Researcher: An exposed strand offers backbone hydrogen bonds, but a partner must also suit the charged, polar and greasy side chains around it. That is the problem on this TonB C-terminal domain-containing protein from Bacteroidales.

The target is: MTTRHAVLCRLLMPALFAGSGYMISATAQNRVIYYRSQSRMTVSIQETSAYLPESVDEQPRFPGGEGAMIQFINNERRYPRSAYENAIEGRVLCSFIVEPDGKITNVEVVRGVDESLDREAMRVIQNMPRWEPGNIGGDKVAVYCLLPIPFRL

The starting minibinder is: MVTVRFRFKGRIYEFEAEVHRRVVVIDATGQPISDELIRKILRYYEDRRAKQVVFLSLEGKADVFRIPRSQ

Predicted structure:
Amino acid sequence: MTTRHAVLCRLLMPALFAGSGYMISATAQNRVIYYRSQSRMTVSIQETSAYLPESVDEQPRFPGGEGAMIQFINNERRYPRSAYENAIEGRVLCSFIVEPDGKITNVEVVRGVDESLDREAMRVIQNMPRWEPGNIGGDKVAVYCLLPIPFRL
Amino acid sequence: MVTVRFRFKGRIYEFEAEVHRRVVVIDATGQPISDELIRKILRYYEDRRAKQVVFLSLEGKADVFRIPRSQ
């Protein structure tokens, strides 16, 4: 069963409302924005499409599976000095695309904790080996992934 | 996570979103949105200096729009 918030809510805010319809946390900033329609784009915006994990037949996977990925993260992750000295902990939620050739692209922080932890989380993901790509019917496809990188002292 | 709202052609569209620094992820699953609405939302976040806006859709896709910093 997939709700329209499953991808974002499950990964980003698991303790918040889920289920039927639009049962959403009241912490959201509610703005009504009036915007005159101007159809002309003044910049060259690059669009890339990727599948969501729930939409593919085989999901991309780190070589050797989840256990190997956890081991890689633990071995690669370096606790930044400033965060260590200030006892800053948390889970940095990152996004990235696993391309059809397994390459990781478009690494971004979607929900951060601290600038230094955020930067380290991105570095860890950027240093990952090629993944096994996702596929639909045996055809390799680009998949948009969300992954938390934990930092605990 | 926040709720963002856009008035477009007499309707109010609501989305759950993550907004972190210059990256915006908008959960548009279950809501077909037109190219014109997408462009309006992109312009809104371009004005707020976003570098990337991602739309998550029910068709099982993430549409990633990278906004160049030069314009």

Modeller: The binder's fifth strand pairs with the target's backbone from Gln46 to Leu52. All structures and outcomes here come from computation, not experiment.

Researcher: Is p.Arg69Tyr a predicted improvement or a regression in binding?

Modeller: Neither; it performs on par, so the start remains the working design. Arg69, on the binder's fifth strand, has no steady partner. Tyrosine reaches target Val43, but the pose shifts and other contacts disappear, perhaps cancelling the gain.

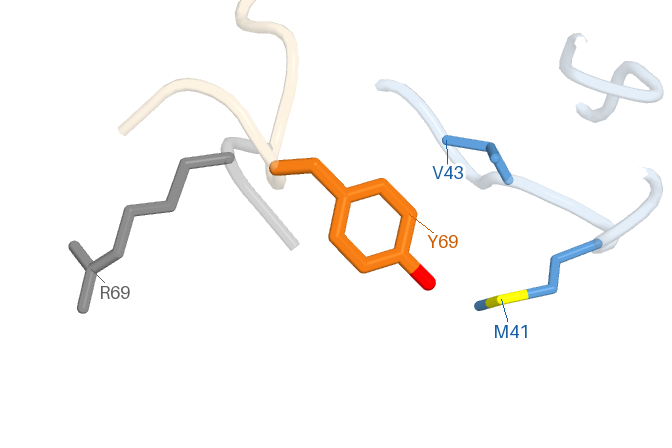
p.Arg69Tyr, with the old side chain overlaid in gray, the new in orange, and target Met41 and Val43 in blue. Throughout, dashed lines are the polar contacts of just the one model drawn; a bond that most other predictions lack is treated as absent in the text.

Researcher: What is the expected consequence of p.Gln52Phe?

Modeller: Decline, and a steep one. Gln52, on the binder's fourth strand, hydrogen-bonds to target Asn106. Phenylalanine's ring cannot do that, although this mutant has no reliable placement to confirm the cause.

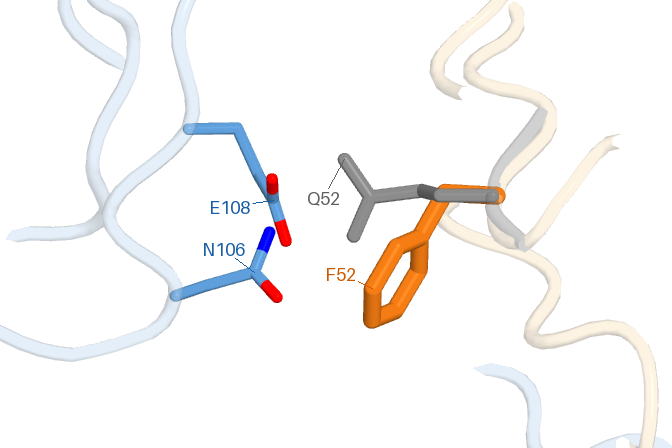
p.Gln52Phe, laid onto the earlier pose, with target Asn106 and Glu108.

Researcher: Which way does p.Val64Gln push predicted binding?

Modeller: Sharply downward. Binder Val64, midway along the pairing strand, bonds to target Thr48 through the backbone and rests against Tyr144. The mutant cannot be positioned with confidence; a polar amide may suit that spot poorly.

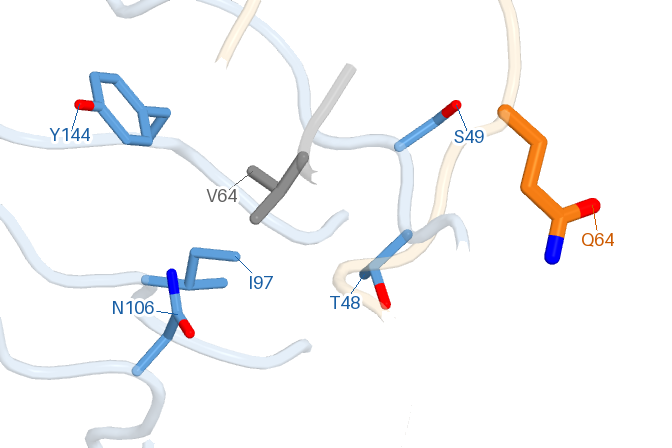
p.Val64Gln, laid onto the earlier pose, with target Thr48, Ile97 and Tyr144.

Researcher: Does p.Asp63Tyr improve on the working design or regress?

Modeller: It improves greatly in the predictions and is carried forward. Asp63, on the pairing strand, hydrogen-bonds to target Ser49 but sits near the similarly negative Glu47. Tyrosine lies against Ser49, and in the shifted pose binder Lys61 meets target Ala50. Relief of charge repulsion probably contributes.

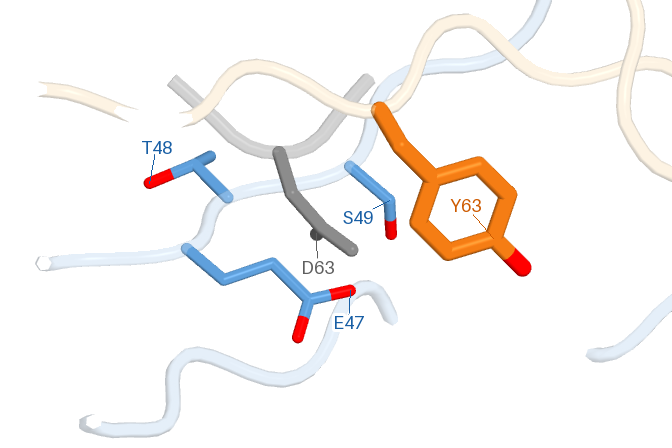
p.Asp63Tyr with target Glu47, Thr48 and Ser49.

Researcher: A verdict on the modelled effect of p.Arg66His?

Modeller: Decline. Histidine keeps this strand position's backbone bond to target Gln46 and hydrogen bond to Asn106, and adds packing against Gln46. The pose moves, but the contacts do not explain the loss.

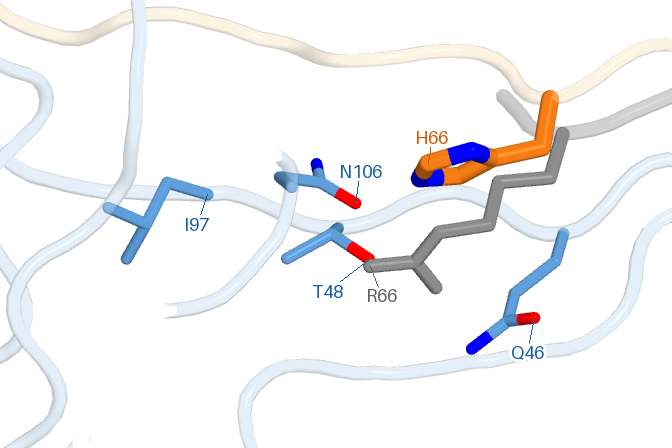
p.Arg66His with target Gln46 and Asn106.

Researcher: Where does p.Val23Leu send computed binding?

Modeller: Far downward. Val23, on the binder's third strand, sits against target Glu108. With leucine no dependable arrangement emerges. The longer side chain may not fit, or the strand may prefer valine's beta branching.

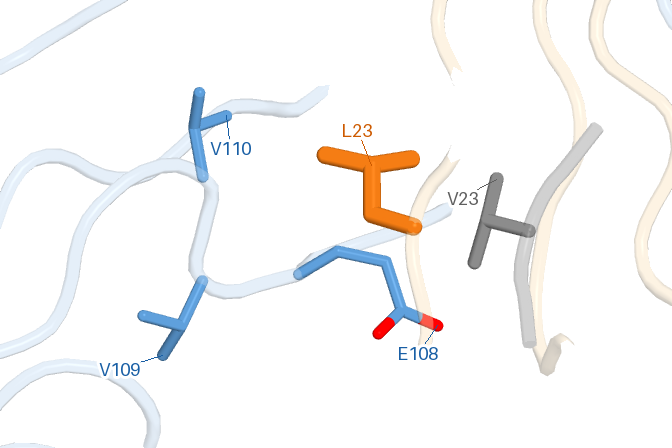
p.Val23Leu with target Glu108, Val109 and Val110.

Researcher: Is p.Val54Glu an expected gain or a regression?

Modeller: A large regression. Val54, on the binder's fourth strand, touches target Tyr144. Glutamate keeps that contact and adds a hydrogen bond, but the binder moves, losing packing against target Arg111, Tyr35 and Gln38. Partly burying a charge may cost more than the bond repays.

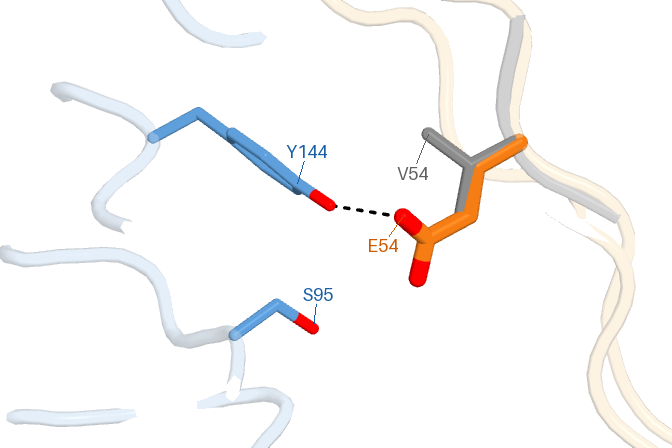
p.Val54Glu with target Ser95 and Tyr144.

Researcher: How would you sum up the prediction for p.Glu18Gln?

Modeller: Decline. Glu18, on the binder's second strand, forms a salt bridge with target Arg111. In a shifted pose, glutamine only grazes Val110 and Arg111. The two side chains are similar in size, so the charge appears to matter.

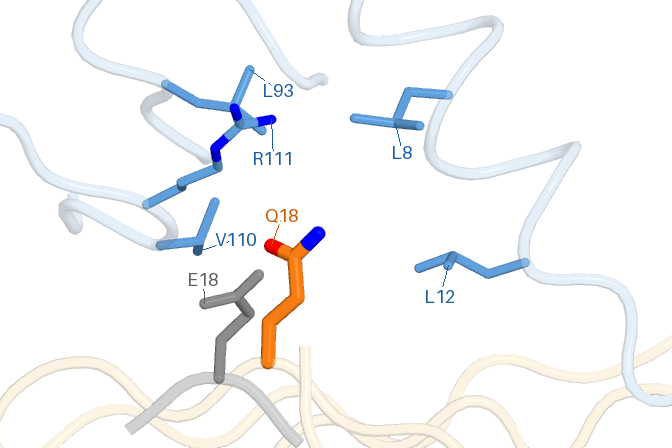
p.Glu18Gln with target Val110 and Arg111.

Researcher: In which direction does p.Pro68Thr move modelled binding?

Modeller: Upward, and it joins the working design. Binder Pro68 lies against target Val43, Ser44 and Ile45, but proline has no backbone NH to donate. Threonine makes a backbone hydrogen bond with Ser44, and as the pose adjusts, binder Ser70 makes another with target Thr42. The longer pairing seems to outweigh lost contacts with target Tyr35 and Gln38.

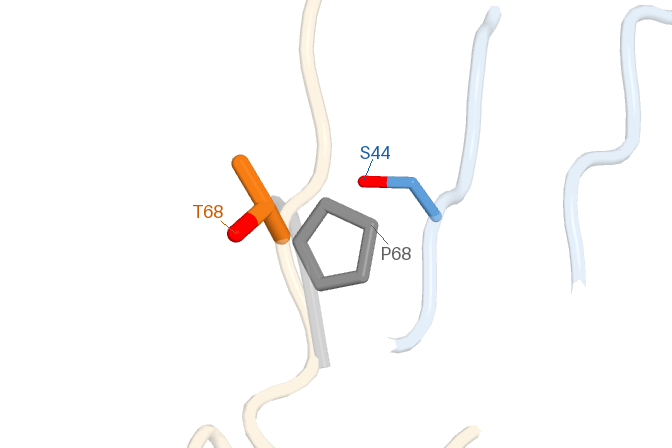
p.Pro68Thr with target Ser44.

Researcher: Improvement or regression for p.Val64Phe?

Modeller: A predicted regression. Phenylalanine retains valine's contacts and also reaches target Ser49 and Ile97, but binder Val54 loses touch with target Tyr144. The ring may be crowding out a useful neighbour.

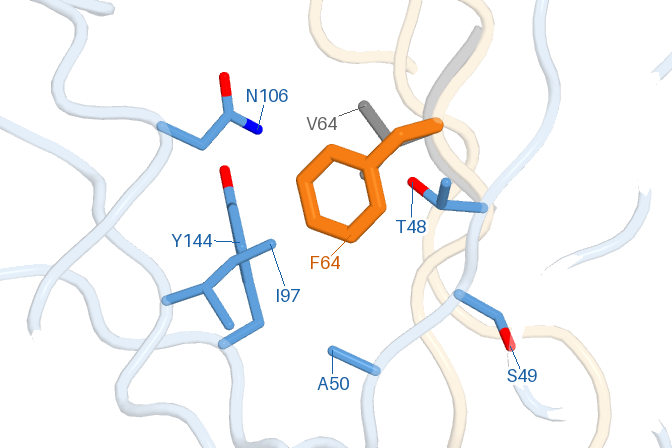
p.Val64Phe with target Thr48, Ser49, Ile97 and Tyr144.

Researcher: What word describes the computed effect of p.Arg66Asn?

Modeller: Improvement, so the mutation stays. In the working design, Arg66 now forms a salt bridge with target Glu108. Asparagine trades that for a hydrogen bond to Asn106, keeping the backbone bond to Gln46. Histidine also bonds to Asn106 yet fares worse in the earlier design, so asparagine's compact shape may be what helps.

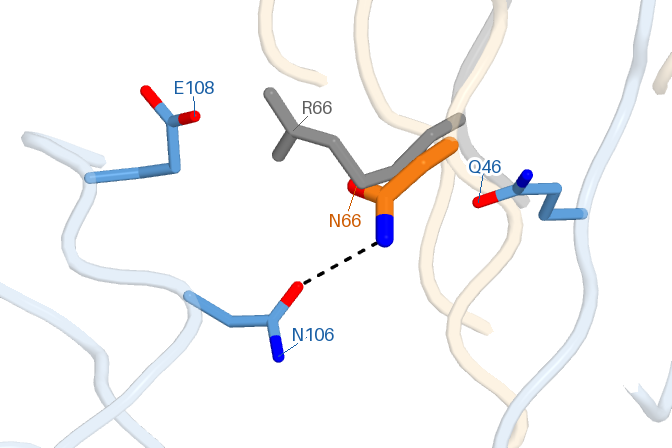
p.Arg66Asn with target Gln46, Asn106 and Glu108.

Researcher: Which way does p.Ile67Phe take expected binding?

Modeller: Nowhere; it stays about level, and isoleucine remains. Either side chain on the pairing strand covers target Ile45, and the ring finds no additional partner.

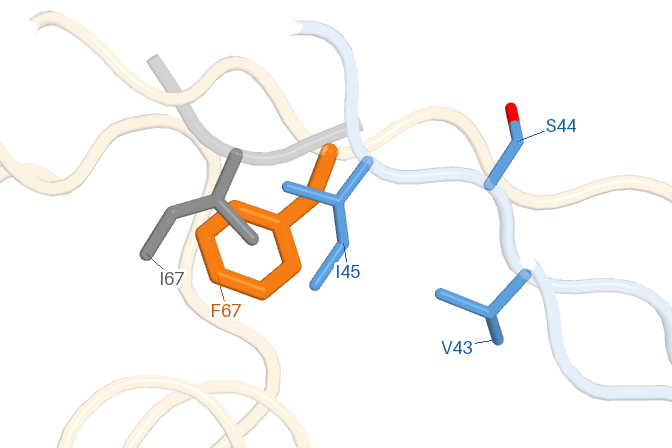
p.Ile67Phe with target Val43, Ser44 and Ile45.

Researcher: Is p.His20Met predicted to be a step forward or back?

Modeller: A step back. His20, on the binder's second strand, contacts target Val109 and Val110 and hydrogen-bonds to Asp118. Methionine keeps the packing and adds Gly112 in an altered pose, but that apparently cannot replace the polar bond.

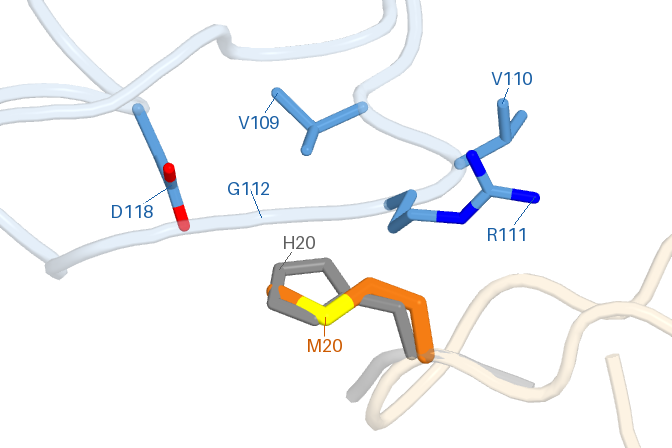
p.His20Met with target Val109, Val110, Gly112 and Asp118.

Researcher: Briefly, what is the modelled consequence of p.Val64Tyr?

Modeller: Severe decline. The backbone bond to target Thr48 survives, but the pose changes, and tyrosine meets Ser49, Ile97 and Asn106 while giving up Tyr144. Together with glutamine and phenylalanine, this suggests the position needs something both small and nonpolar.

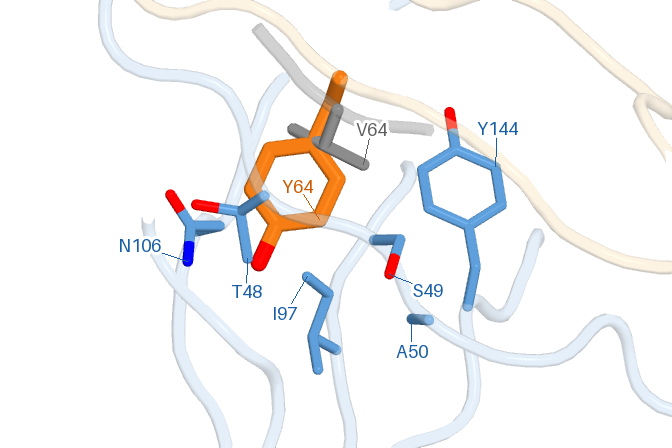
p.Val64Tyr with target Thr48, Ile97, Asn106 and Tyr144.

Researcher: Where does p.Gln71Asn push predicted binding?

Modeller: Nowhere much, so glutamine stays. This last binder residue only brushes target Arg40, and asparagine makes similarly faint contact with Arg40 and Met41.

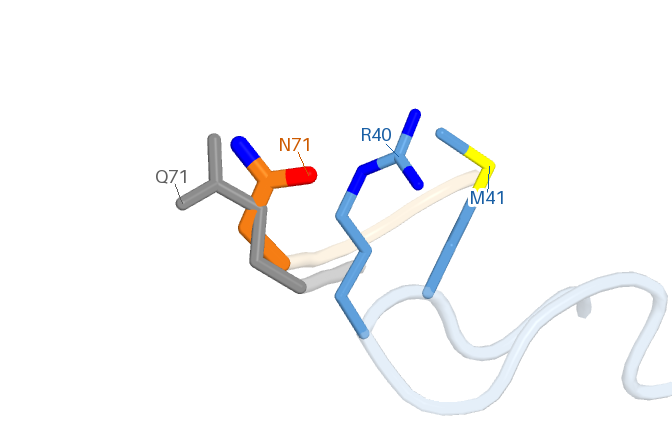
p.Gln71Asn with target Arg40 and Met41.

Researcher: Is p.Leu56Lys computed to be better or worse?

Modeller: Neither; it is about equal, and leucine is retained. Leu56, on the binder's fourth strand, touches target Leu52 and Tyr144. Lysine keeps only Leu52, suggesting this particular contact with Tyr144 is dispensable.

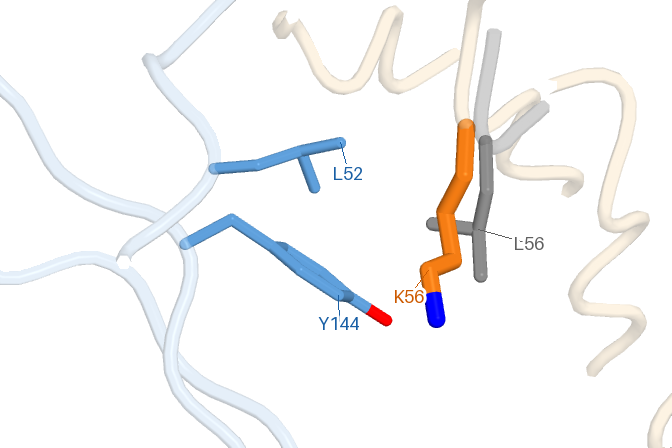
p.Leu56Lys with target Leu52 and Tyr144.

Researcher: Which design is best overall?

Modeller: The p.Asp63Tyr/p.Arg66Asn/p.Pro68Thr mutant, which has a confidently modelled interface and is predicted to bind far better than the start.

Its sequence is: MVTVRFRFKGRIYEFEAEVHRRVVVIDATGQPISDELIRKILRYYEDRRAKQVVFLSLEGKAYVFNITRSQ

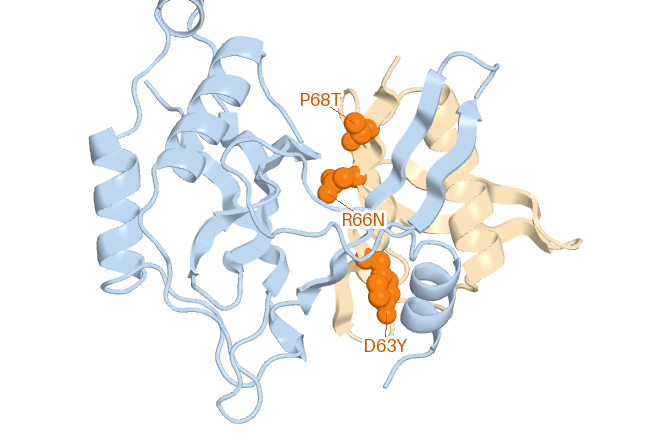
The final complex, with the target pale blue, the binder pale orange, and side chains that differ from the start as orange spheres.

Researcher: What does this target want from a binder?

Modeller: The predictions favor a long paired strand, with the binder's even-numbered residues from 60 to 70 bonding to the target's backbone from Leu52 back to Thr42. Along it, they prefer uncharged tyrosine at 63, small nonpolar valine at 64, compact polar asparagine at 66, and a residue with a backbone NH, such as threonine, at 68. Isoleucine or phenylalanine serves at 67.

Beyond that strand, they favor binder Val23 and Val54 for packing, with binder Glu18, His20 and Gln52 as polar partners for target Arg111, Asp118 and Asn106 respectively. Binder positions 56, 69 and 71 tolerate the mutations tried. The things to avoid appear to be negative charge at binder positions 54 and 63, extra bulk at 23 and 64, and proline where the strand pairing could continue.